# Sequence changes in a nanobody against a toxin-binding domain protein from Vibrio ishigakensis

The target is the Antitoxin Xre/MbcA/ParS-like toxin-binding domain-containing protein from Vibrio ishigakensis. Residues are numbered sequentially along each chain.

Target sequence: MQSQLDKSIQILSTWGANASQVEAILTSEFIQSELETRTKHIIAIQECLELLFSEQKRRVEFMAKKNKSALFPTKKPLEIISSGSLHDLEEVHAKVRSMVCI

Starting nanobody: QVQLVESGGGLVQAGGSLRLSCAASGSFLRILEMGWYRQAPGKERELVAAISIIFDDTYYADSVKGRFTISRDNAKNTVYLQMNSLKPEDTAVYYCAARTRRRSYDYWGQGTQVTVSS

In silico complex, binder last:
């Protein structure tokens, strides 16, 4: 758990999340099972991005900057998950996973 | 599955223009990048131009820079290659290709012939 939490914070920071965004997504006030679920989604999103893009610069662009995908027509993925909603995190994960799946 | 259909090839005099189209169908939401390759008789297939579907960045081979323009129409899932100032050495079969994974193009069209007469 602690190593997954540290990894998830590192992933979020790499995508460009500031401290308040990280706190909204992974607040210490969540119980352990909630944090475990959230960290699993964050790590899985990064794993999907690694299958799609070989350069970290492109993964960051996809999450936070330039993204013309029809799956994210209005808000960028990082902006969506920064709501702190588990549903929003799950939705971004599902959309990114749909780009990788068979 | 992704299916790619090229059109717009033909015979044109040197200095003329042609516009190639490539329409994507099937699982086209998975496409990360589309490109045009060409193959002249006795030569290896070469990348001519590419466009990132996700980022809109473009690439051109040195031999076509300034003469060819790649573009796309999101509404029709179609990529175009505008070919201006055509030369006899541009004569080739032009193939549309799509990449759905990080390294290599994994879907290909059947090709369209472009012939540039002197």
């Amino acid at each position: 758990m602690q190593s997954q939490l540290d990894k998830s914070i590192q992933i979020l920071s790499t995508w460009g999340a500031n401290a308040s965004q990280v706190e909204a997504i992974l607040t210490s006030e969540f119980i352990q099972s909630e944090l475990e679920t959230r960290t699993k989604h964050i790590i899985a999103i990064q794993e999907c991005l690694e299958l799609l893009f070989s350069e970290q610069k492109r993964r960051v662009e996809f999450m936070a900057k330039k993204n013309k995908s029809a799956l994210f027509p209005t808000k960028k993925p990082l902006e969506i998950i920064s709501s702190g909603s588990l549903h929003d995190l799950e939705e971004v994960h599902a959309k990114v996973r749909s780009m990788v799946c068979i | 599955q992704v299916q790619l259909v090229e059109s717009g090839g033909g015979l044109v005099q040197a200095g003329g223009s042609l516009r190639l189209s490539c329409a994507a169908s099937g699982s086209f939401l998975r496409i990360l990048e589309m490109g045009w390759y060409r193959q002249a008789p006795g030569k290896e297939r070469e990348l001519v131009a590419a466009i990132s579907i996700i980022f809109d960045d473009t690439y051109y081979a040195d031999s076509v820079k300034g003469r060819f323009t790649i573009s796309r129409d999101n509404a029709k899932n179609t990529v175009y290659l505008q070919m201006n100032s055509l030369k006899p050495e541009d004569t080739a079969v032009y193939y549309c290709a799509a990449r759905t994974r990080r390294r290599s193009y994994d879907y290909w069209g059947q090709g369209t012939q472009v012939t540039v007469s002197s």

The structures and the binding effects reported here are all computed, presumably reasonable guesses from a prediction model rather than measurements.

## Round 1: S27Y + R30S

S27Y + R30S, compared with the starting design, was predicted to preserve affinity for the target. Both positions lie in CDR1. Ser27 had no steady contact with the target, whereas the binder's Arg30 packed against target Met99 and its side chain hydrogen-bonded to the backbone of target Cys101. The model did not place the variant with confidence, so what Tyr27 and Ser30 did instead is unknown. The known contacts alone do not explain why losing Arg30 came at no predicted cost. The starting design remained the best design so far.

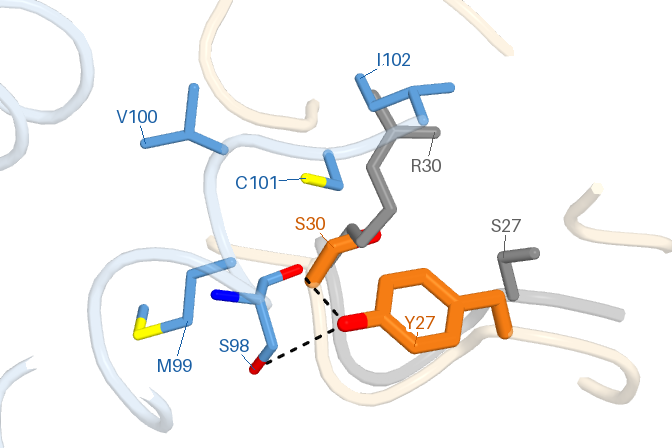
Close-up of S27Y + R30S, with the old side chains in gray, the new ones in orange and target residues Ser98, Met99, Val100, Cys101 and Ile102 in blue. Throughout, dashed lines are the polar contacts of just the one model drawn; only those that persist from model to model count as bonds in the text.

## Round 2: R30I + F55L

Assuming the binder acquired R30I + F55L, the complex with the target was predicted to be less stable. Arg30 again gave up its contacts with target Met99 and Cys101. In CDR2, the binder's Phe55 had packed among target Phe53, Arg58, Glu61, Phe62 and Lys66, and its backbone had hydrogen-bonded to Lys66. Leucine is also nonpolar but lacks the aromatic ring, which may have weakened the packing around Phe53 and Phe62. The two changes were not separated, and neither was carried forward.

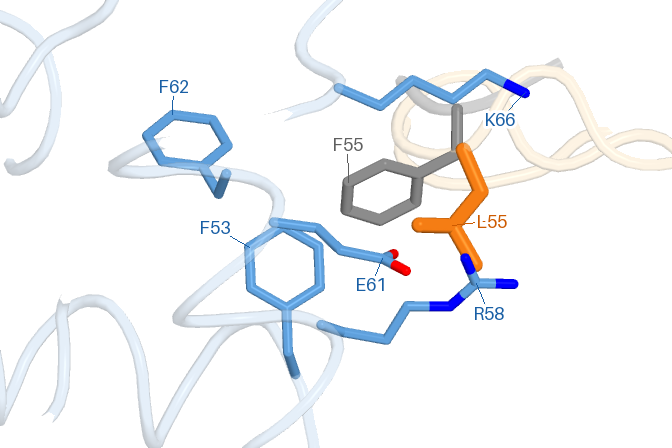
Close-up of F55L, laid onto the earlier design's pose, with target residues Phe53, Arg58, Glu61, Phe62 and Lys66.

## Round 3: I31L + D57S + S104G + D106E

By the computed ranking, I31L + D57S + S104G + D106E appeared to compromise binding. Only one of the four replaced residues had a steady contact: Asp57, in CDR2, which formed a salt bridge with target Arg58 and Lys66. Ile31 in CDR1 and Ser104 and Asp106 in CDR3 had none. Serine carries no charge, so loss of the salt bridge is a plausible contributor, though the other three changes cannot be excluded. The best design so far was unchanged.

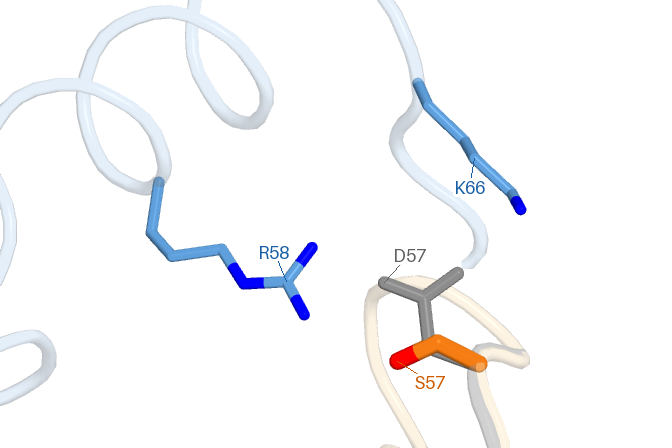
Close-up of D57S, laid onto the earlier design's pose, with target residues Arg58 and Lys66.

## Round 4: R30V + T100V

R30V + T100V vs. the best design so far (predicted binding): advantage to the best design so far. Valine at position 30 could not replace the side-chain hydrogen bond from Arg30 to the backbone of target Cys101, which may have mattered here. Thr100, in CDR3, had made only slight contact with target Leu52, so less was at stake there. No reliable contacts were available for either valine, and both changes were dropped.

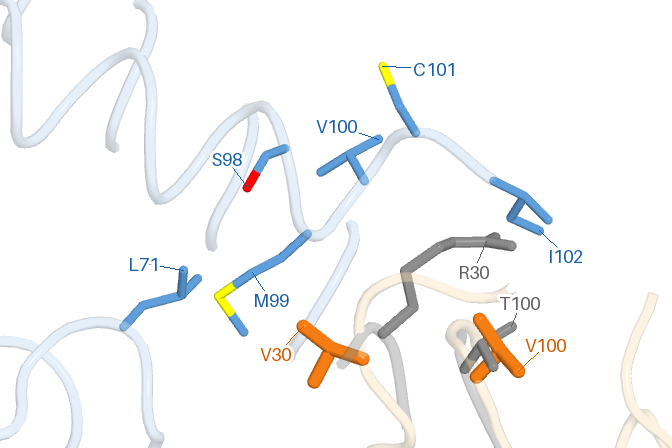
Close-up of R30V + T100V, with target residues Leu71, Ser98, Met99, Val100, Cys101 and Ile102.

## Round 5: L32N + I54Y + D57E + R101P

L32N + I54Y + D57E + R101P, compared with the best design so far, was predicted to reduce affinity for the target. The binder's Leu32, in CDR1, had packed on target Leu52 and Phe53. In CDR2, Ile54 had packed on Phe62 and Ser69 and shared a backbone-to-backbone hydrogen bond with Lys68, while Asp57 held its salt bridge. Arg101, in CDR3, had only grazed Leu51 and Leu52. Polar asparagine probably suited the nonpolar Leu52 and Phe53 less well than leucine did. D57E kept the negative charge, and its own effect is unknown. The set was not carried forward.

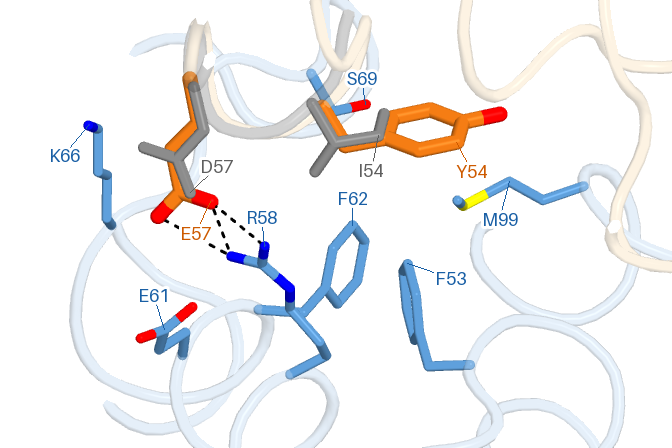
Close-up of I54Y + D57E, with target residues Phe53, Arg58, Glu61, Phe62, Lys66, Ser69 and Met99.

## Round 6: L32F + D56E + R99A + T100Y

Assuming the binder acquired L32F + D56E + R99A + T100Y, the modelled complex would be less stable. Leu32 was the only one of the four with substantial packing, on target Leu52 and Phe53. Asp56 in CDR2 had brushed target Lys68, and Arg99 and Thr100 in CDR3 had each brushed Leu52. L32F stayed nonpolar and D56E stayed negative, so the contacts offer no clear reason for the result. The best design so far kept its place.

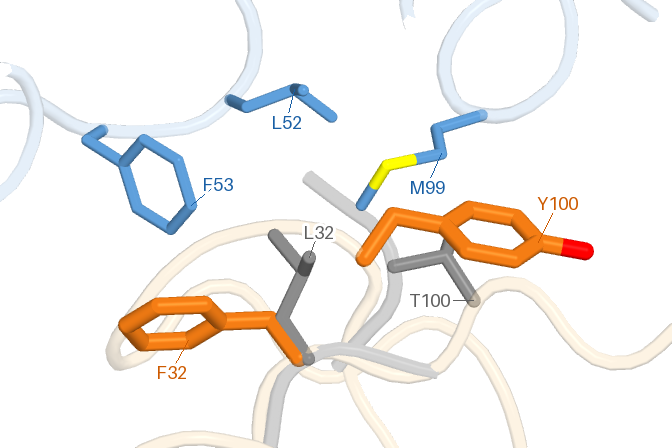
Close-up of L32F + T100Y, laid onto the earlier design's pose, with target residues Leu52, Phe53 and Met99.

## Round 7: F28I + L29I + I53G + D57S

By the computed ranking, F28I + L29I + I53G + D57S appeared to compromise binding. Asp57 was again the residue with the most to lose, through its salt bridge to target Arg58 and Lys66. Phe28 in CDR1 had no steady contact, Leu29 beside it only skimmed Ala70, and Ile53 in CDR2 only skimmed Lys68. As in the earlier set containing D57S, an uncharged side chain facing two positive ones may have contributed. None of the four changes was kept.

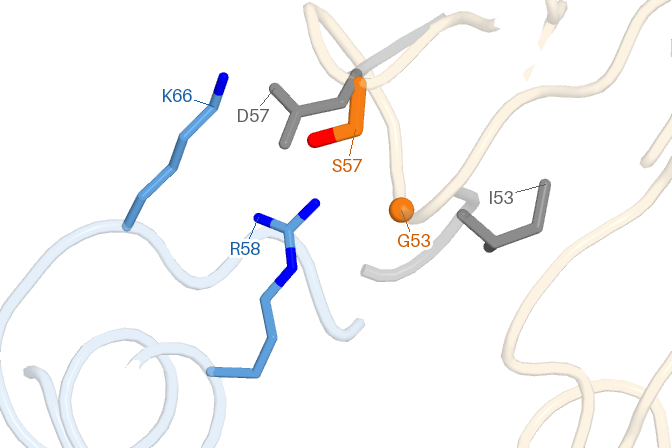
Close-up of I53G + D57S, laid onto the earlier design's pose, with target residues Arg58 and Lys66.

## Round 8: L29I + I31L + I53G + S104G

L29I + I31L + I53G + S104G vs. the best design so far (predicted binding): advantage to the best design so far. None of the replaced side chains had been a strong contact. Leu29 and Ile53 made slight contact with target Ala70 and Lys68, respectively, and Ile31 and Ser104 made no steady contact at all. The lost contacts therefore do not explain the result, and the variant's own interface was not predicted clearly enough to help. The starting design still stood.

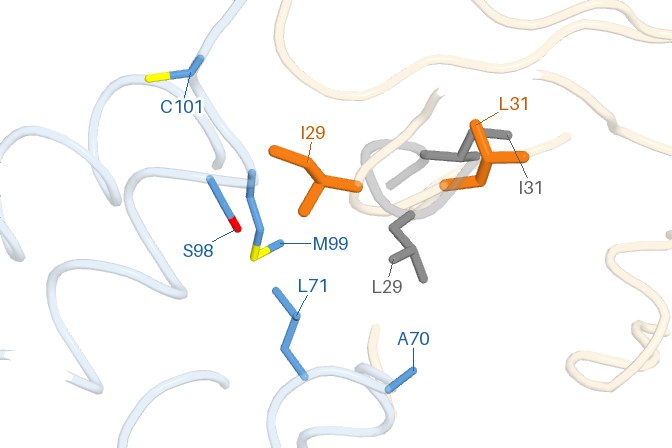
Close-up of L29I + I31L, laid onto the earlier design's pose, with target residues Ala70, Leu71, Ser98, Met99 and Cys101.

## Round 9: S27Y + I53L + R101H + Y105G

S27Y + I53L + R101H + Y105G, compared with the best design so far, was predicted to enhance affinity for the target. The clearest direct gain was in CDR3, where His101 packed on target Leu52 and Val100; Arg101 had only grazed Leu51 and Leu52. Leu53 made light contact with Lys68 and Ser69, and neither Tyr27 nor Gly105 had a steady contact.

Unchanged binder residues also shifted. Arg30 gained packing on Cys101, Ile54 on Phe53 and Asp56 on Lys68, while Phe55 lost packing on Lys66 and Arg102 lost it on Phe53 and Ser54. Histidine's aromatic ring may suit the nonpolar Leu52 and Val100, but the credit cannot be divided among the four changes. All four were carried forward.

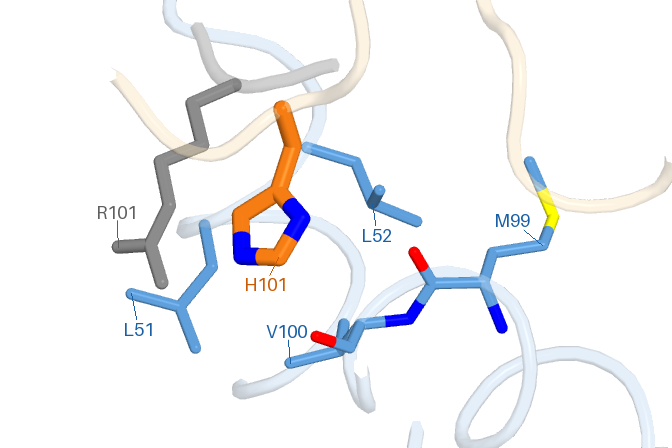
Close-up of R101H, with target residues Leu51, Leu52, Met99 and Val100.

## Round 10: L29W

Assuming the binder acquired L29W, the complex with the target was predicted to be more stable. In the new best design, Leu29 in CDR1 had packed on target Leu71. Trp29 kept that contact, added packing on Ser98 and formed a side-chain hydrogen bond to the backbone of Ser98. This was a single change, so the predicted gain belongs to it. Tryptophan's larger surface and its ability to hydrogen-bond offer a likely reason. L29W joined the best design so far.

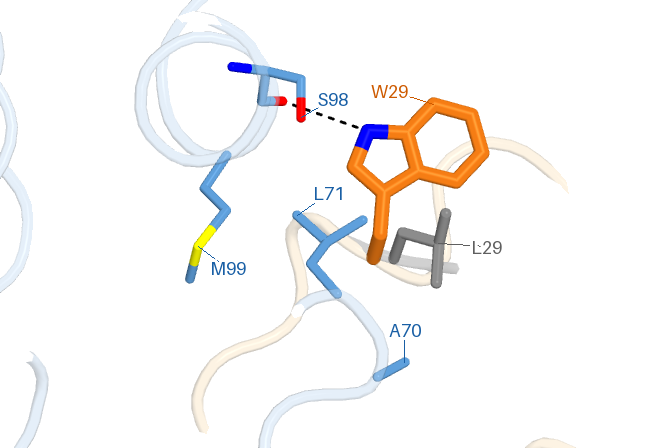
Close-up of L29W, with target residues Ala70, Leu71, Ser98 and Met99.

## Round 11: Y27A + L53Y + F55W + R102H

By the computed ranking, Y27A + L53Y + F55W + R102H appeared to compromise binding severely. Two of the replaced residues were well engaged. Phe55 packed on target Phe53, Arg58, Glu61 and Phe62, with a backbone hydrogen bond to Lys66. Arg102, in CDR3, packed on Leu51 and Ser54, with a side-chain hydrogen bond to the backbone of Glu50 and a backbone-to-backbone one with Leu51. Tyr27 had no steady contact, and Leu53 only a light one. F55W kept an aromatic ring but added bulk, which may not have fitted. The large predicted loss cannot be assigned to one change, and all four were dropped.

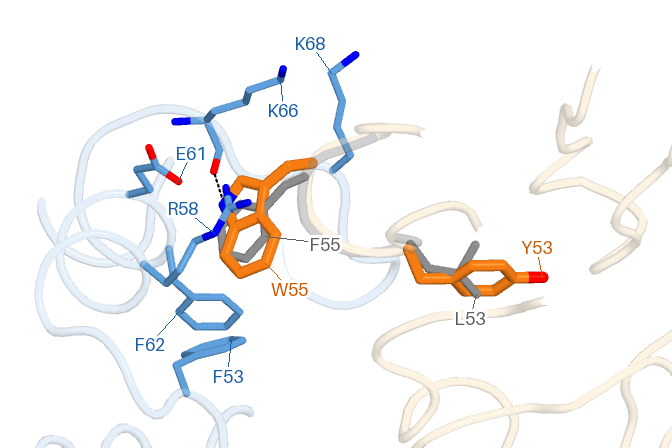
Close-up of L53Y + F55W, with target residues Phe53, Arg58, Glu61, Phe62, Lys66 and Lys68.

## Round 12: L32D + I54L + D56S + D57L

L32D + I54L + D56S + D57L vs. the best design so far (predicted binding): a large advantage to the best design so far. Leu32 had packed on target Leu52. Ile54 had packed on Phe53, Phe62 and Ser69, with its backbone bonded to that of Lys68. Asp56 packed on Lys68, and Asp57 formed a salt bridge with Arg58. The set placed a charge beside nonpolar Leu52 and removed two negative charges near positive target residues, a likely mismatch in both places. The best design so far was retained.

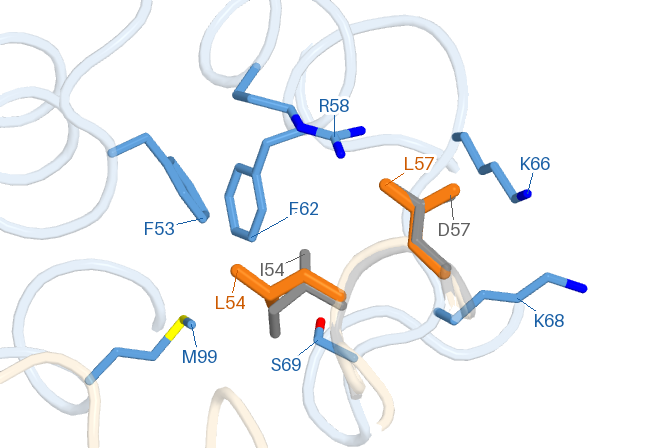
Close-up of I54L + D57L, laid onto the earlier design's pose, with target residues Phe53, Arg58, Phe62, Lys66, Lys68, Ser69 and Met99.

## Round 13: W29G

W29G, compared with the best design so far, was predicted to reduce affinity for the target. Trp29 had packed on target Leu71 and Ser98 and hydrogen-bonded to the backbone of Ser98. Gly29 retained only slight contact with Ser69, Leu71 and Met99. With one change made, the predicted loss can be traced to this position, probably because glycine has no side chain with which to fill the space. Trp29 stayed.

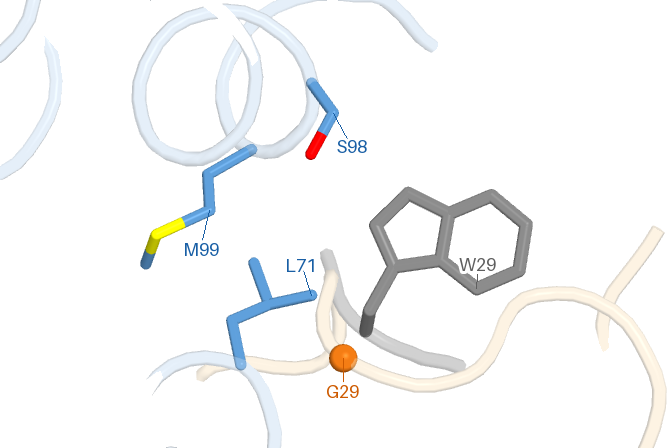
Close-up of W29G, with target residues Leu71, Ser98 and Met99.

## Round 14: W29I + H101R

Assuming the binder acquired W29I + H101R, the modelled complex would be far less stable. Trp29 again stood to lose its packing on target Leu71 and Ser98 and its hydrogen bond. H101R restored the starting residue in place of a histidine that packed on Leu52 and Val100. Isoleucine is smaller than tryptophan and cannot form a side-chain hydrogen bond, which may account for part of the loss; the share due to H101R is unknown. Neither change was carried forward.

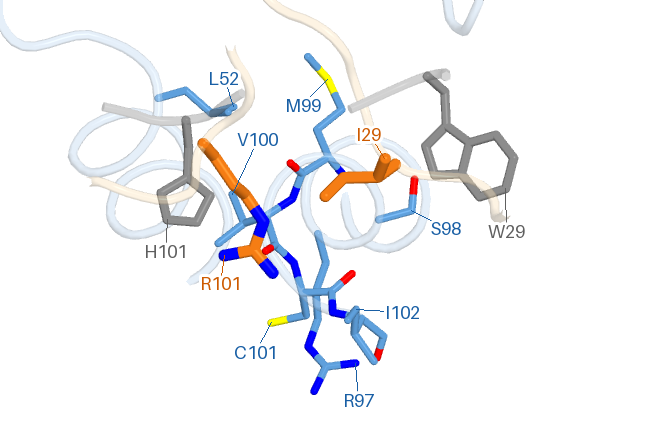
Close-up of W29I + H101R, laid onto the earlier design's pose, with target residues Leu52, Arg97, Ser98, Met99, Val100, Cys101 and Ile102.

## Round 15: Y27E + L53I + I54T + F55M

By the computed ranking, Y27E + L53I + I54T + F55M appeared to compromise binding by a wide margin. Ile54 and Phe55 were the engaged residues, both packing on target Phe53 and Phe62. Tyr27 had no steady contact, and Leu53 touched Lys68 and Ser69 only lightly. Threonine is more polar than isoleucine, and methionine lacks phenylalanine's ring, so the nonpolar packing probably suffered. The four effects remain entangled, and the best design so far did not change.

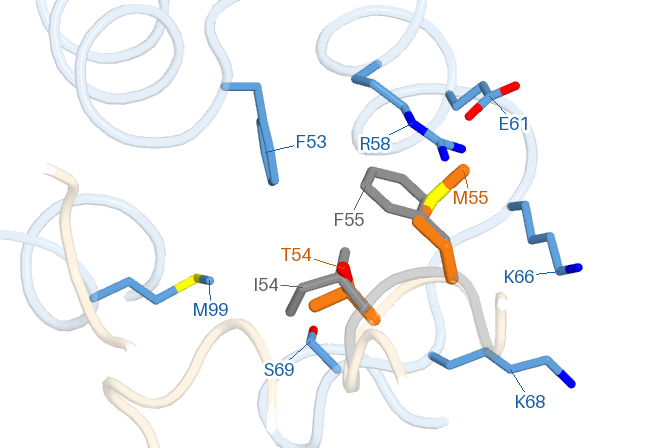
Close-up of I54T + F55M, laid onto the earlier design's pose, with target residues Phe53, Arg58, Glu61, Lys66, Lys68, Ser69 and Met99.

## Round 16: F28I + R30S

F28I + R30S vs. the best design so far (predicted binding): a large advantage to the variant. Arg30 had hydrogen-bonded to the backbone of target Ser98 and Cys101 and packed on Met99, Cys101 and Ile102; Ser30 only grazed Ser98, Met99 and Cys101. Position 28 had no steady contact before or after.

The gains came from neighbors. Tyr27 formed a side-chain hydrogen bond to the backbone of Ser98 and packed on Cys101, and Ile54 gained packing on Met99. In exchange, Trp29 lost its hydrogen bond to Ser98, and Ile54 lost its packing on Ser69. The much smaller serine may have left room for Tyr27 to engage, although F28I could also have contributed. Both changes were carried forward.

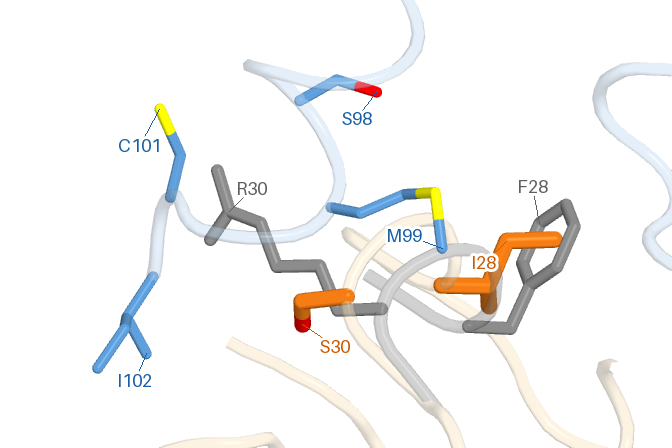
Close-up of F28I + R30S, with target residues Ser98, Met99, Cys101 and Ile102.

## The overall best design

The overall best was the design from round 16, predicted to bind far better than the starting nanobody. It carried S27Y + F28I + L29W + R30S + I53L + R101H + Y105G.

Final nanobody: QVQLVESGGGLVQAGGSLRLSCAASGYIWSILEMGWYRQAPGKERELVAAISLIFDDTYYADSVKGRFTISRDNAKNTVYLQMNSLKPEDTAVYYCAARTHRRSGDYWGQGTQVTVSS

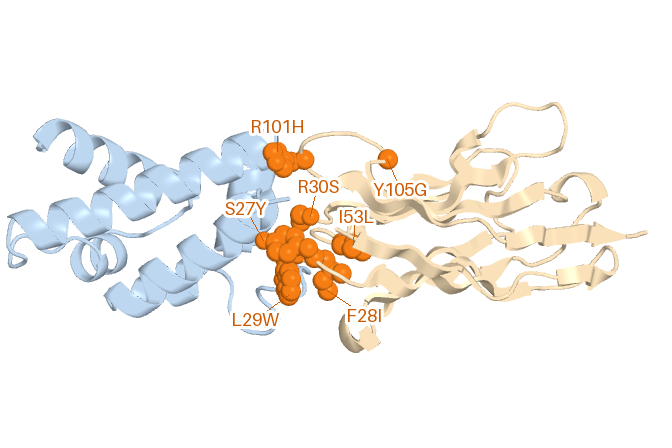
The whole final complex, with the target in pale blue, the binder in pale orange and the side chains that differ from the start shown as orange spheres.

## What this target wants from a binder

The predictions favored a large aromatic side chain at binder position 29, against target Leu71 and Ser98. This is the best-supported lesson: tryptophan beat both leucine and glycine in single-change comparisons.

The remaining lessons are less certain, because the changes came in groups. In CDR2, the predictions favored keeping Ile54 and Phe55 against target Phe53 and Phe62. Sets that put tyrosine, leucine or threonine at 54, or leucine, tryptophan or methionine at 55, all ranked worse. Asp57 was best left in place opposite the positive Arg58 and Lys66; serine, leucine and even glutamate appeared only in losing sets. Asp56, beside Lys68, followed the same pattern with glutamate and serine.

In CDR1, Leu32 suited nonpolar Leu52, and no set replacing it with asparagine, phenylalanine or aspartate did well. Position 30 depended on its surroundings: serine was neutral in one set and part of a large gain in another, once Tyr27 and Trp29 were present, while isoleucine and valine appeared only in losing sets. Tyr27 then had a role of its own at Ser98 and Cys101. In CDR3, histidine at 101 was favored over arginine or proline near Leu52 and Val100, though never tested alone.

The predictions therefore advise against polar or charged side chains facing Leu52, loss of negative charge near Arg58 and Lys66, and small side chains at position 29.